An arginine stands out at this site on a glyoxalase from the Terrabacteria group. It ends a strand, just before a loop bearing a tyrosine and an aspartate, and near a helix rich in charged side chains. The binder is a nanobody, and both chains are numbered sequentially. Nothing here is measured: every structure and every effect on binding is a prediction.

Target sequence: MRDAHDAFHLAIPARDLDEAERFYVRGLGAKLARRYDDRITLDFFGDQVVCHLSDRIDPDPRLYPRHFGVSFRERADFDRLLRLVRLRELAVFSPVSTRFEGTAEEHLTVVLRDPSNNLLEFKHYLDPRMMY

Starting nanobody: QVQLVESGGGLVQAGGSLRLSCAASGFTVRRASNYWYRQAPGKEREWVAAIWGSGGTTEYADSVKGRFTISRDNAKNTVYLQMNSLKPEDTAVYYCYVVWGDSYWGQGTQVTVSA

## Trial 1

What does Ser54Asn/Val99Phe/Asp102Glu, in the nanobody's CDR2 and CDR3, do? It ranks worse than the start. Neither design has a reliable binding geometry, so contacts cannot say why.

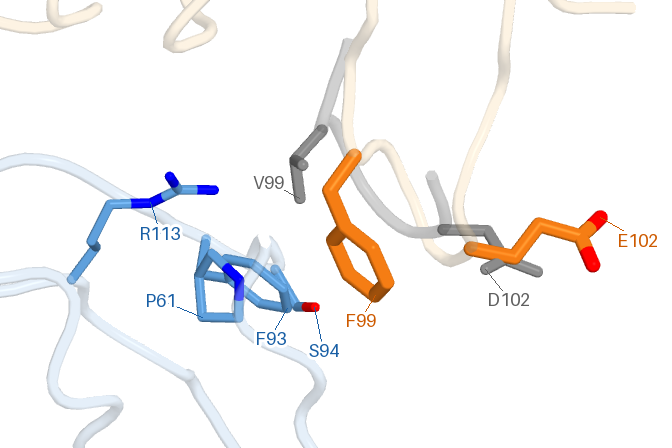
Val99Phe/Asp102Glu near target Pro61, Phe93, Ser94 and Arg113, with the old binder laid onto the new pose, old side chains gray, new ones orange and target residues blue. The close-ups each come from a single predicted structure, whose polar contacts are dashed; only those that persist from model to model count as bonds in the text.

## Trial 2

How does Glu59Phe/Tyr97Trp/Gly101Val fare? Computed binding goes down. These replacements add hydrophobic bulk to CDR2 and CDR3, but the nanobody's placement stays uncertain.

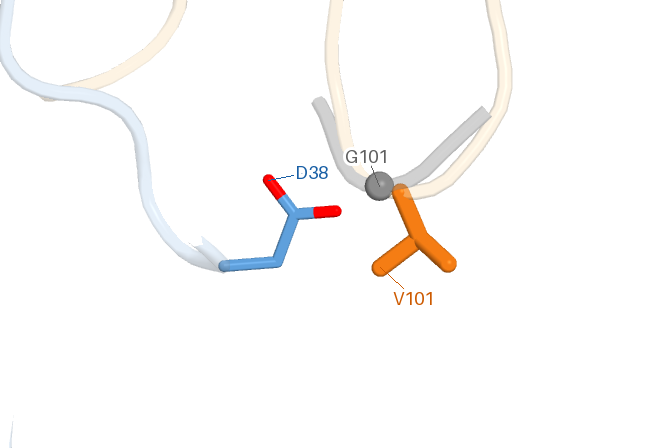
Gly101Val near target Asp38, with the old binder laid onto the new pose.

## Trial 3

What comes of Ser33Phe/Val99Leu/Gly101Leu? It is predicted to diminish binding. Larger nonpolar side chains in CDR1 and CDR3 yield no trustworthy interface to interpret.

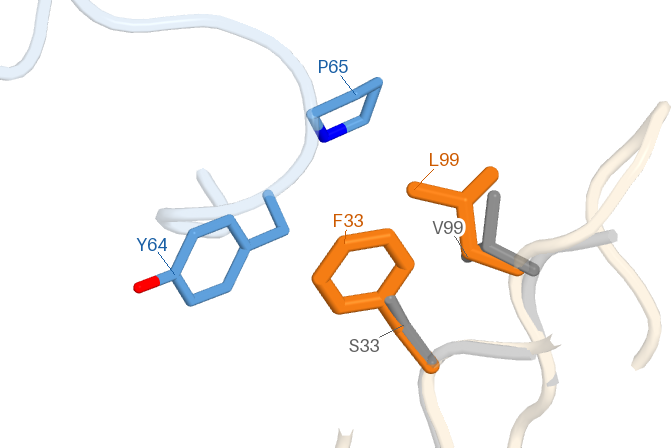
Ser33Phe/Val99Leu near target Tyr64 and Pro65, with the old binder laid onto the new pose.

## Trial 4

What about Arg31Gln alone? Predicted binding is reduced. CDR1 loses a positive charge, which may matter near the target's acidic residues, though neither model is firm enough to tell.

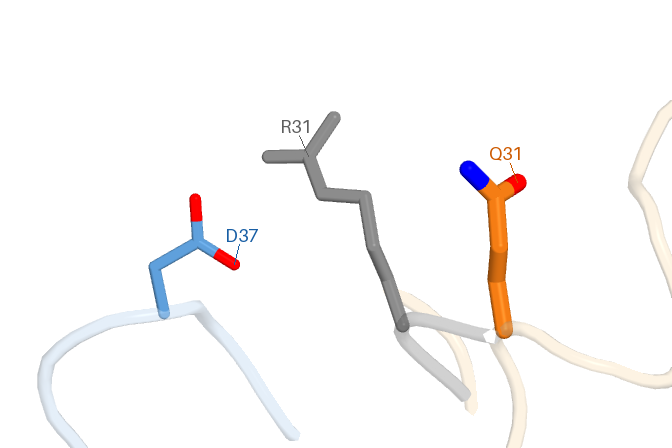
Arg31Gln near target Asp37.

## Trial 5

Where does Arg31Ile/Glu59Ala/Gly101Ala rank? It ranks worse, and the start remains the running best. The replacements remove charges from CDR1 and CDR2 and stiffen CDR3, again without a dependable pose.

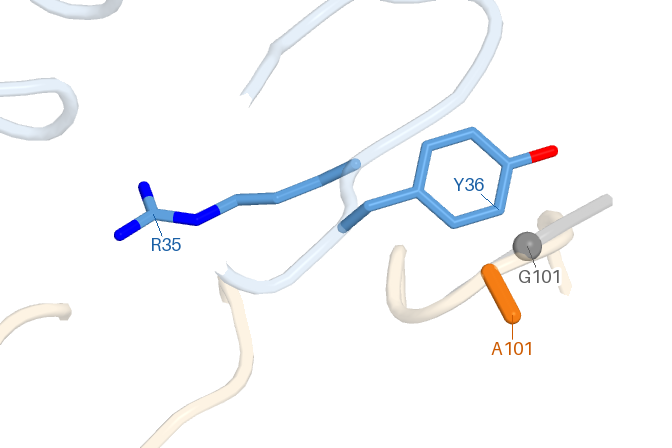
Gly101Ala near target Arg35 and Tyr36.

## Trial 6

What happens with Gly55His in CDR2? Computed binding goes up, and this becomes the running best. A credible pose appears, in which His55 hydrogen-bonds to target Asp16 and makes a backbone hydrogen bond with Asp18. Unlike glycine, histidine has a side chain that can donate a hydrogen bond, which plausibly anchors CDR2 at the acidic start of the helix.

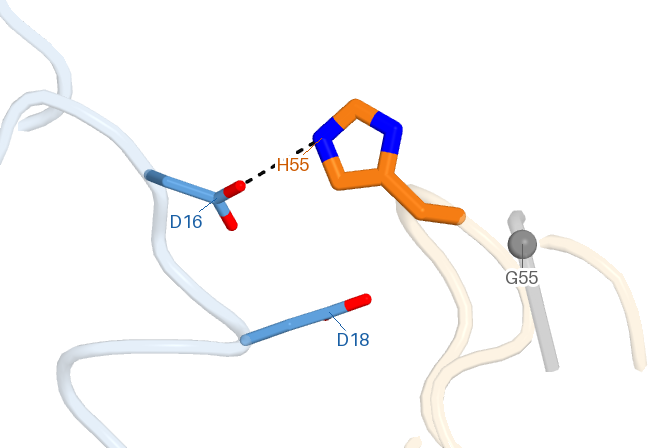
Gly55His with target Asp16 and Asp18.

## Trial 7

How does Ser33Phe do on the His55 design? It ranks far worse. Ser33 in CDR1 hydrogen-bonds to target Glu21 and Arg35, linking helix and strand, whereas the variant has no reliable pose. Phenylalanine lacks the hydroxyl and probably crowds this polar spot.

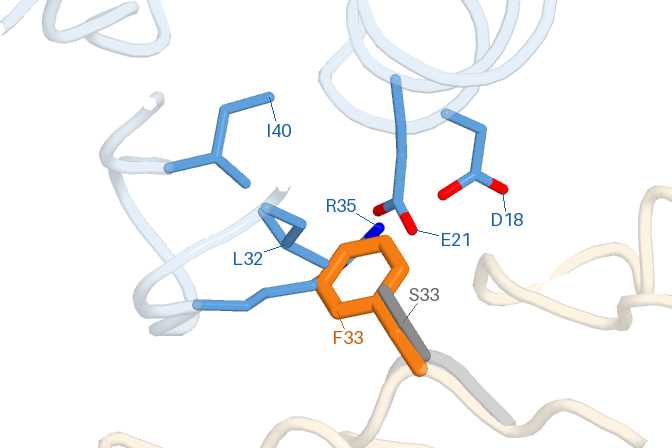
Ser33Phe amid target Asp18, Glu21, Leu32, Arg35 and Ile40, with the variant laid onto the earlier pose.

## Trial 8

What follows from Tyr35Lys/Gly53Arg/Tyr97Phe? Predicted binding is sharply reduced, and the pose becomes uncertain. In the running best, the nanobody's Tyr35 hydrogen-bonds to target Glu21, Gly53 grazes Asp18 and Arg35, and Tyr97 brushes Leu32. Losing the Tyr35 bond or forcing arginine into glycine's space could each be responsible.

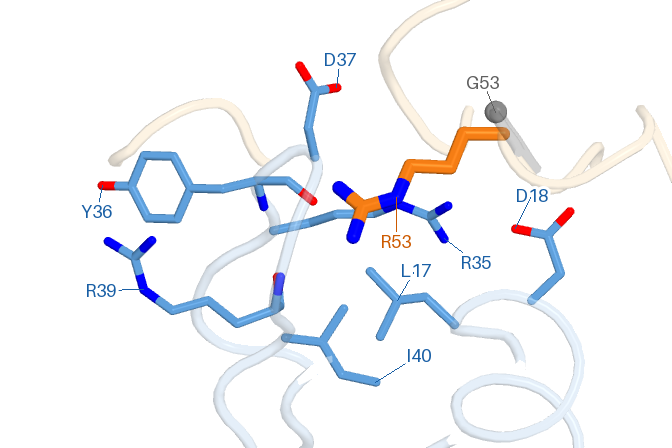
Gly53Arg near target Asp18, Arg35 and their neighbors, with the variant laid onto the earlier pose.

## Trial 9

How does Ser33Gly/Thr57Leu/Val99Leu compare? Computed binding goes down steeply, leaving no dependable pose. The replacements remove the hydroxyls of Ser33, bonded to target Glu21 and Arg35, and Thr57, bonded to Asp18. They also enlarge Val99, which rests against Leu32, Arg34 and Arg35. Their separate effects are unknown.

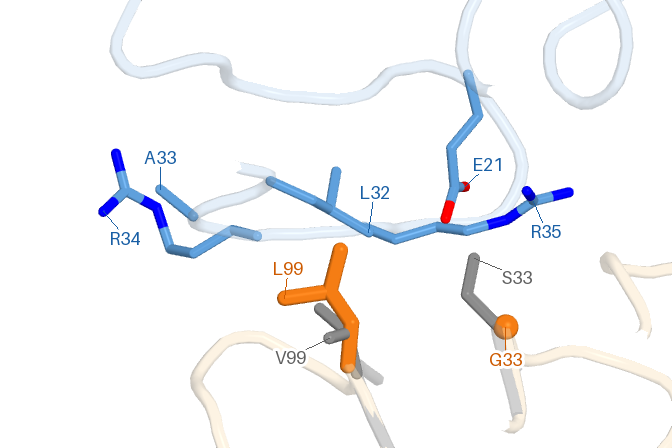
Ser33Gly/Val99Leu near target Glu21 and Leu32 through Arg35, with the variant laid onto the earlier pose.

## Trial 10

What is the effect of Thr28Ser/Trp52Tyr/Tyr97Phe? It is predicted to boost binding, and all three are carried forward. In CDR2, Tyr52 keeps tryptophan's packing against target Asp18, Glu21 and Arg22, but gives up a hydrogen bond to Glu21 and contact with Arg26, which the nanobody's Glu59 now touches. Position 28 stays clear of the target, and Phe97 loses tyrosine's faint contact with Leu32. The smaller ring at 52 may fit the helix better, but the contacts do not clearly explain the gain.

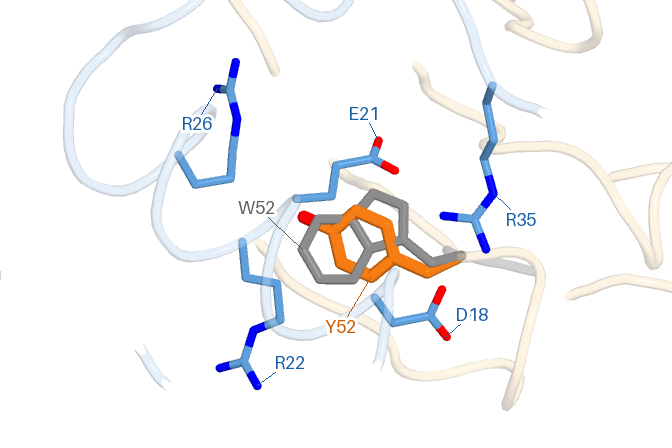
Trp52Tyr with target Asp18, Glu21, Arg22, Arg26 and Arg35.

## Trial 11

What does Ser33Asn do? It ranks far worse. Serine's hydrogen bonds to target Glu21 and Arg35 give way to an uncertain pose. Asparagine can also donate and accept hydrogen bonds, so size and geometry seem to matter here as well as polarity.

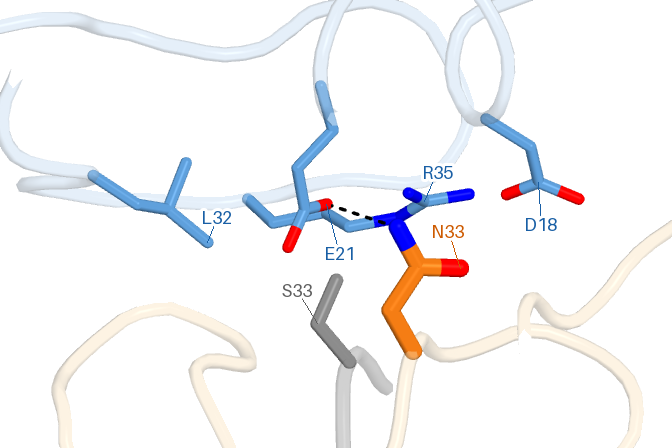
Ser33Asn near target Asp18, Glu21, Leu32 and Arg35.

## Trial 12

How does Trp100Arg in CDR3 fare? Predicted binding is improved, making this the running best. Tryptophan lies against target Arg35, Tyr36 and Asp37, while arginine instead forms a salt bridge with Asp37. Pairing with that loop's negative charge apparently outweighs the lost packing.

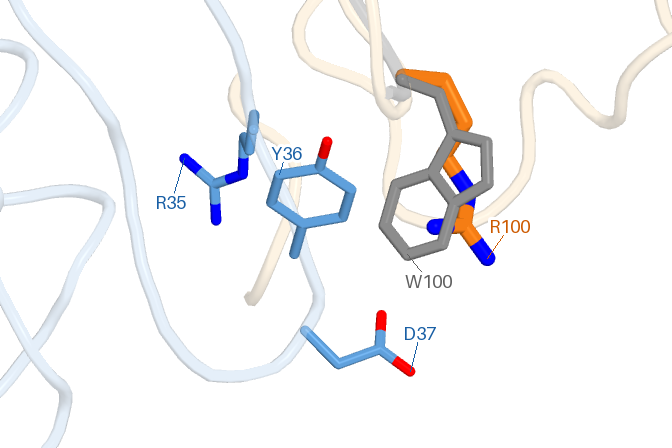
Trp100Arg with target Arg35, Tyr36 and Asp37.

## Trial 13

What comes of Asn34Ala/Arg100Trp/Gly101Glu? It ranks better and becomes the running best. Trp100 trades the salt bridge for its earlier packing on target Arg35, Tyr36 and Asp37. Glu101 keeps glycine's backbone-to-backbone hydrogen bond with Arg35 and adds packing against Tyr36. The nanobody's position 34 makes no lasting contact either way. Since tryptophan alone ranks below arginine, the gain probably involves Glu101, Ala34 or the combination.

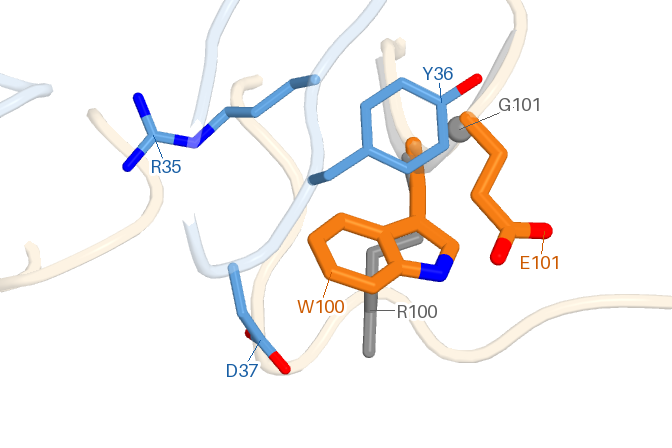
Arg100Trp/Gly101Glu with target Arg35, Tyr36 and Asp37.

## Trial 14

Where does Ser33Pro/Thr57Tyr/Asp102Asn rank? It ranks far worse. Pro33 nestles against target Glu21, Leu32 and Arg35 but cannot make serine's hydrogen bonds, a likely cost. The nanobody's Arg31 also loses its packing against Asp37. Tyr57 grazes Arg22, where threonine by now has no steady contact, and position 102 still only brushes Ala33 and Arg34.

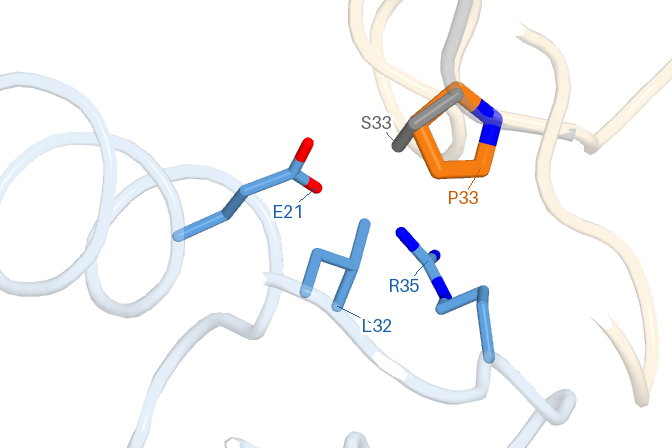
Ser33Pro with target Glu21, Leu32 and Arg35.

## Trial 15

What about Ser54Lys/Trp100Glu/Ser103Ile? It is predicted to diminish binding greatly, and no reliable pose remains. Ser54 hydrogen-bonds to target Asp18 and Arg35, Trp100 covers Arg35 through Asp37, and Ser103 lightly touches Leu32 and Ala33. Lysine may disrupt the serine's network and glutamate may repel Asp37, but neither is tested alone.

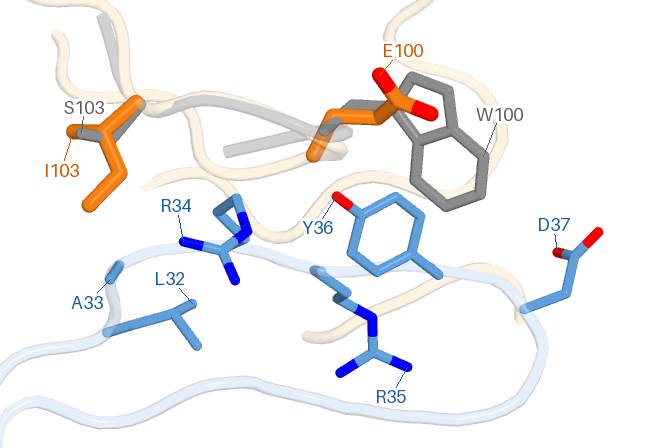
Trp100Glu/Ser103Ile near target Leu32 through Asp37, with the variant laid onto the earlier pose.

## Trial 16

What happens with Ser33Pro/Gly53Leu/Phe97Leu? Computed binding goes down sharply, and the placement becomes uncertain. Ser33's hydrogen bonds to target Glu21 and Arg35 are again at stake, and leucine may crowd position 53, where glycine makes a backbone hydrogen bond with Asp18. Phe97 only skims Leu32, so its replacement is a less obvious cause.

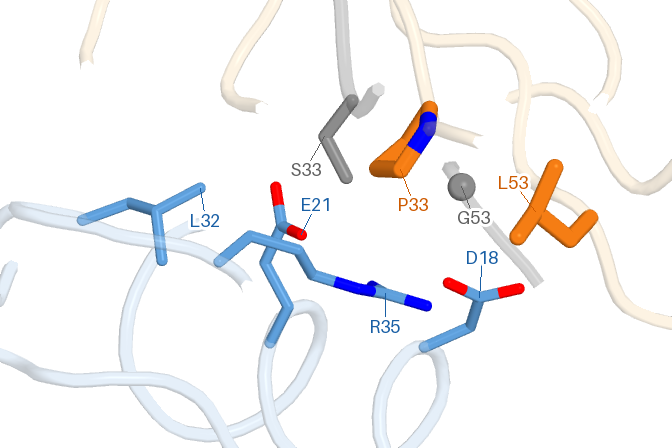
Ser33Pro/Gly53Leu near target Asp18, Glu21, Leu32 and Arg35.

## The overall best

The design from trial 13 ranks best, far above the start, and its modelled interface is moderately confident. It carries Thr28Ser/Asn34Ala/Trp52Tyr/Gly55His/Tyr97Phe/Gly101Glu.

Final nanobody: QVQLVESGGGLVQAGGSLRLSCAASGFSVRRASAYWYRQAPGKEREWVAAIYGSHGTTEYADSVKGRFTISRDNAKNTVYLQMNSLKPEDTAVYYCFVVWEDSYWGQGTQVTVSA

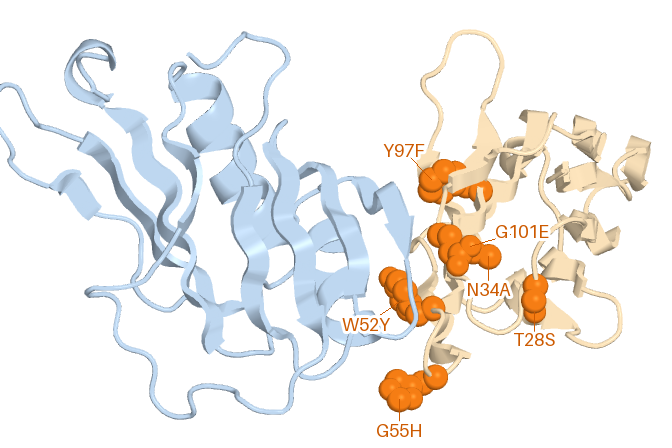
The final complex, with the target pale blue, the binder pale orange and side chains that differ from the start as orange spheres.

## What this target wants

The predictions favor compact hydrogen-bonding residues facing the target's Asp16, Asp18, Glu21 and Arg35. The clearest evidence is for the binder's His55, which reaches Asp16, and Ser33, which links Glu21 to Arg35. Gly53 and Ser54 hold Asp18, and Tyr35 bonds to Glu21. Binder Tyr52, Glu59 and framework Trp47 pack along the helix.

On the target's strand and loop, the models favor Val99 against Leu32 and Arg34, a backbone bond from position 101 to Arg35, and Glu101 against Tyr36. Target Asp37 pairs with binder Arg31 and accepts either arginine's charge or tryptophan's packing at position 100.

Above all, the predictions argue against replacing Ser33. Bulk at position 53, lysine at 35 or 54, and glutamate at 100 also look unfavorable, though each is seen only alongside other replacements.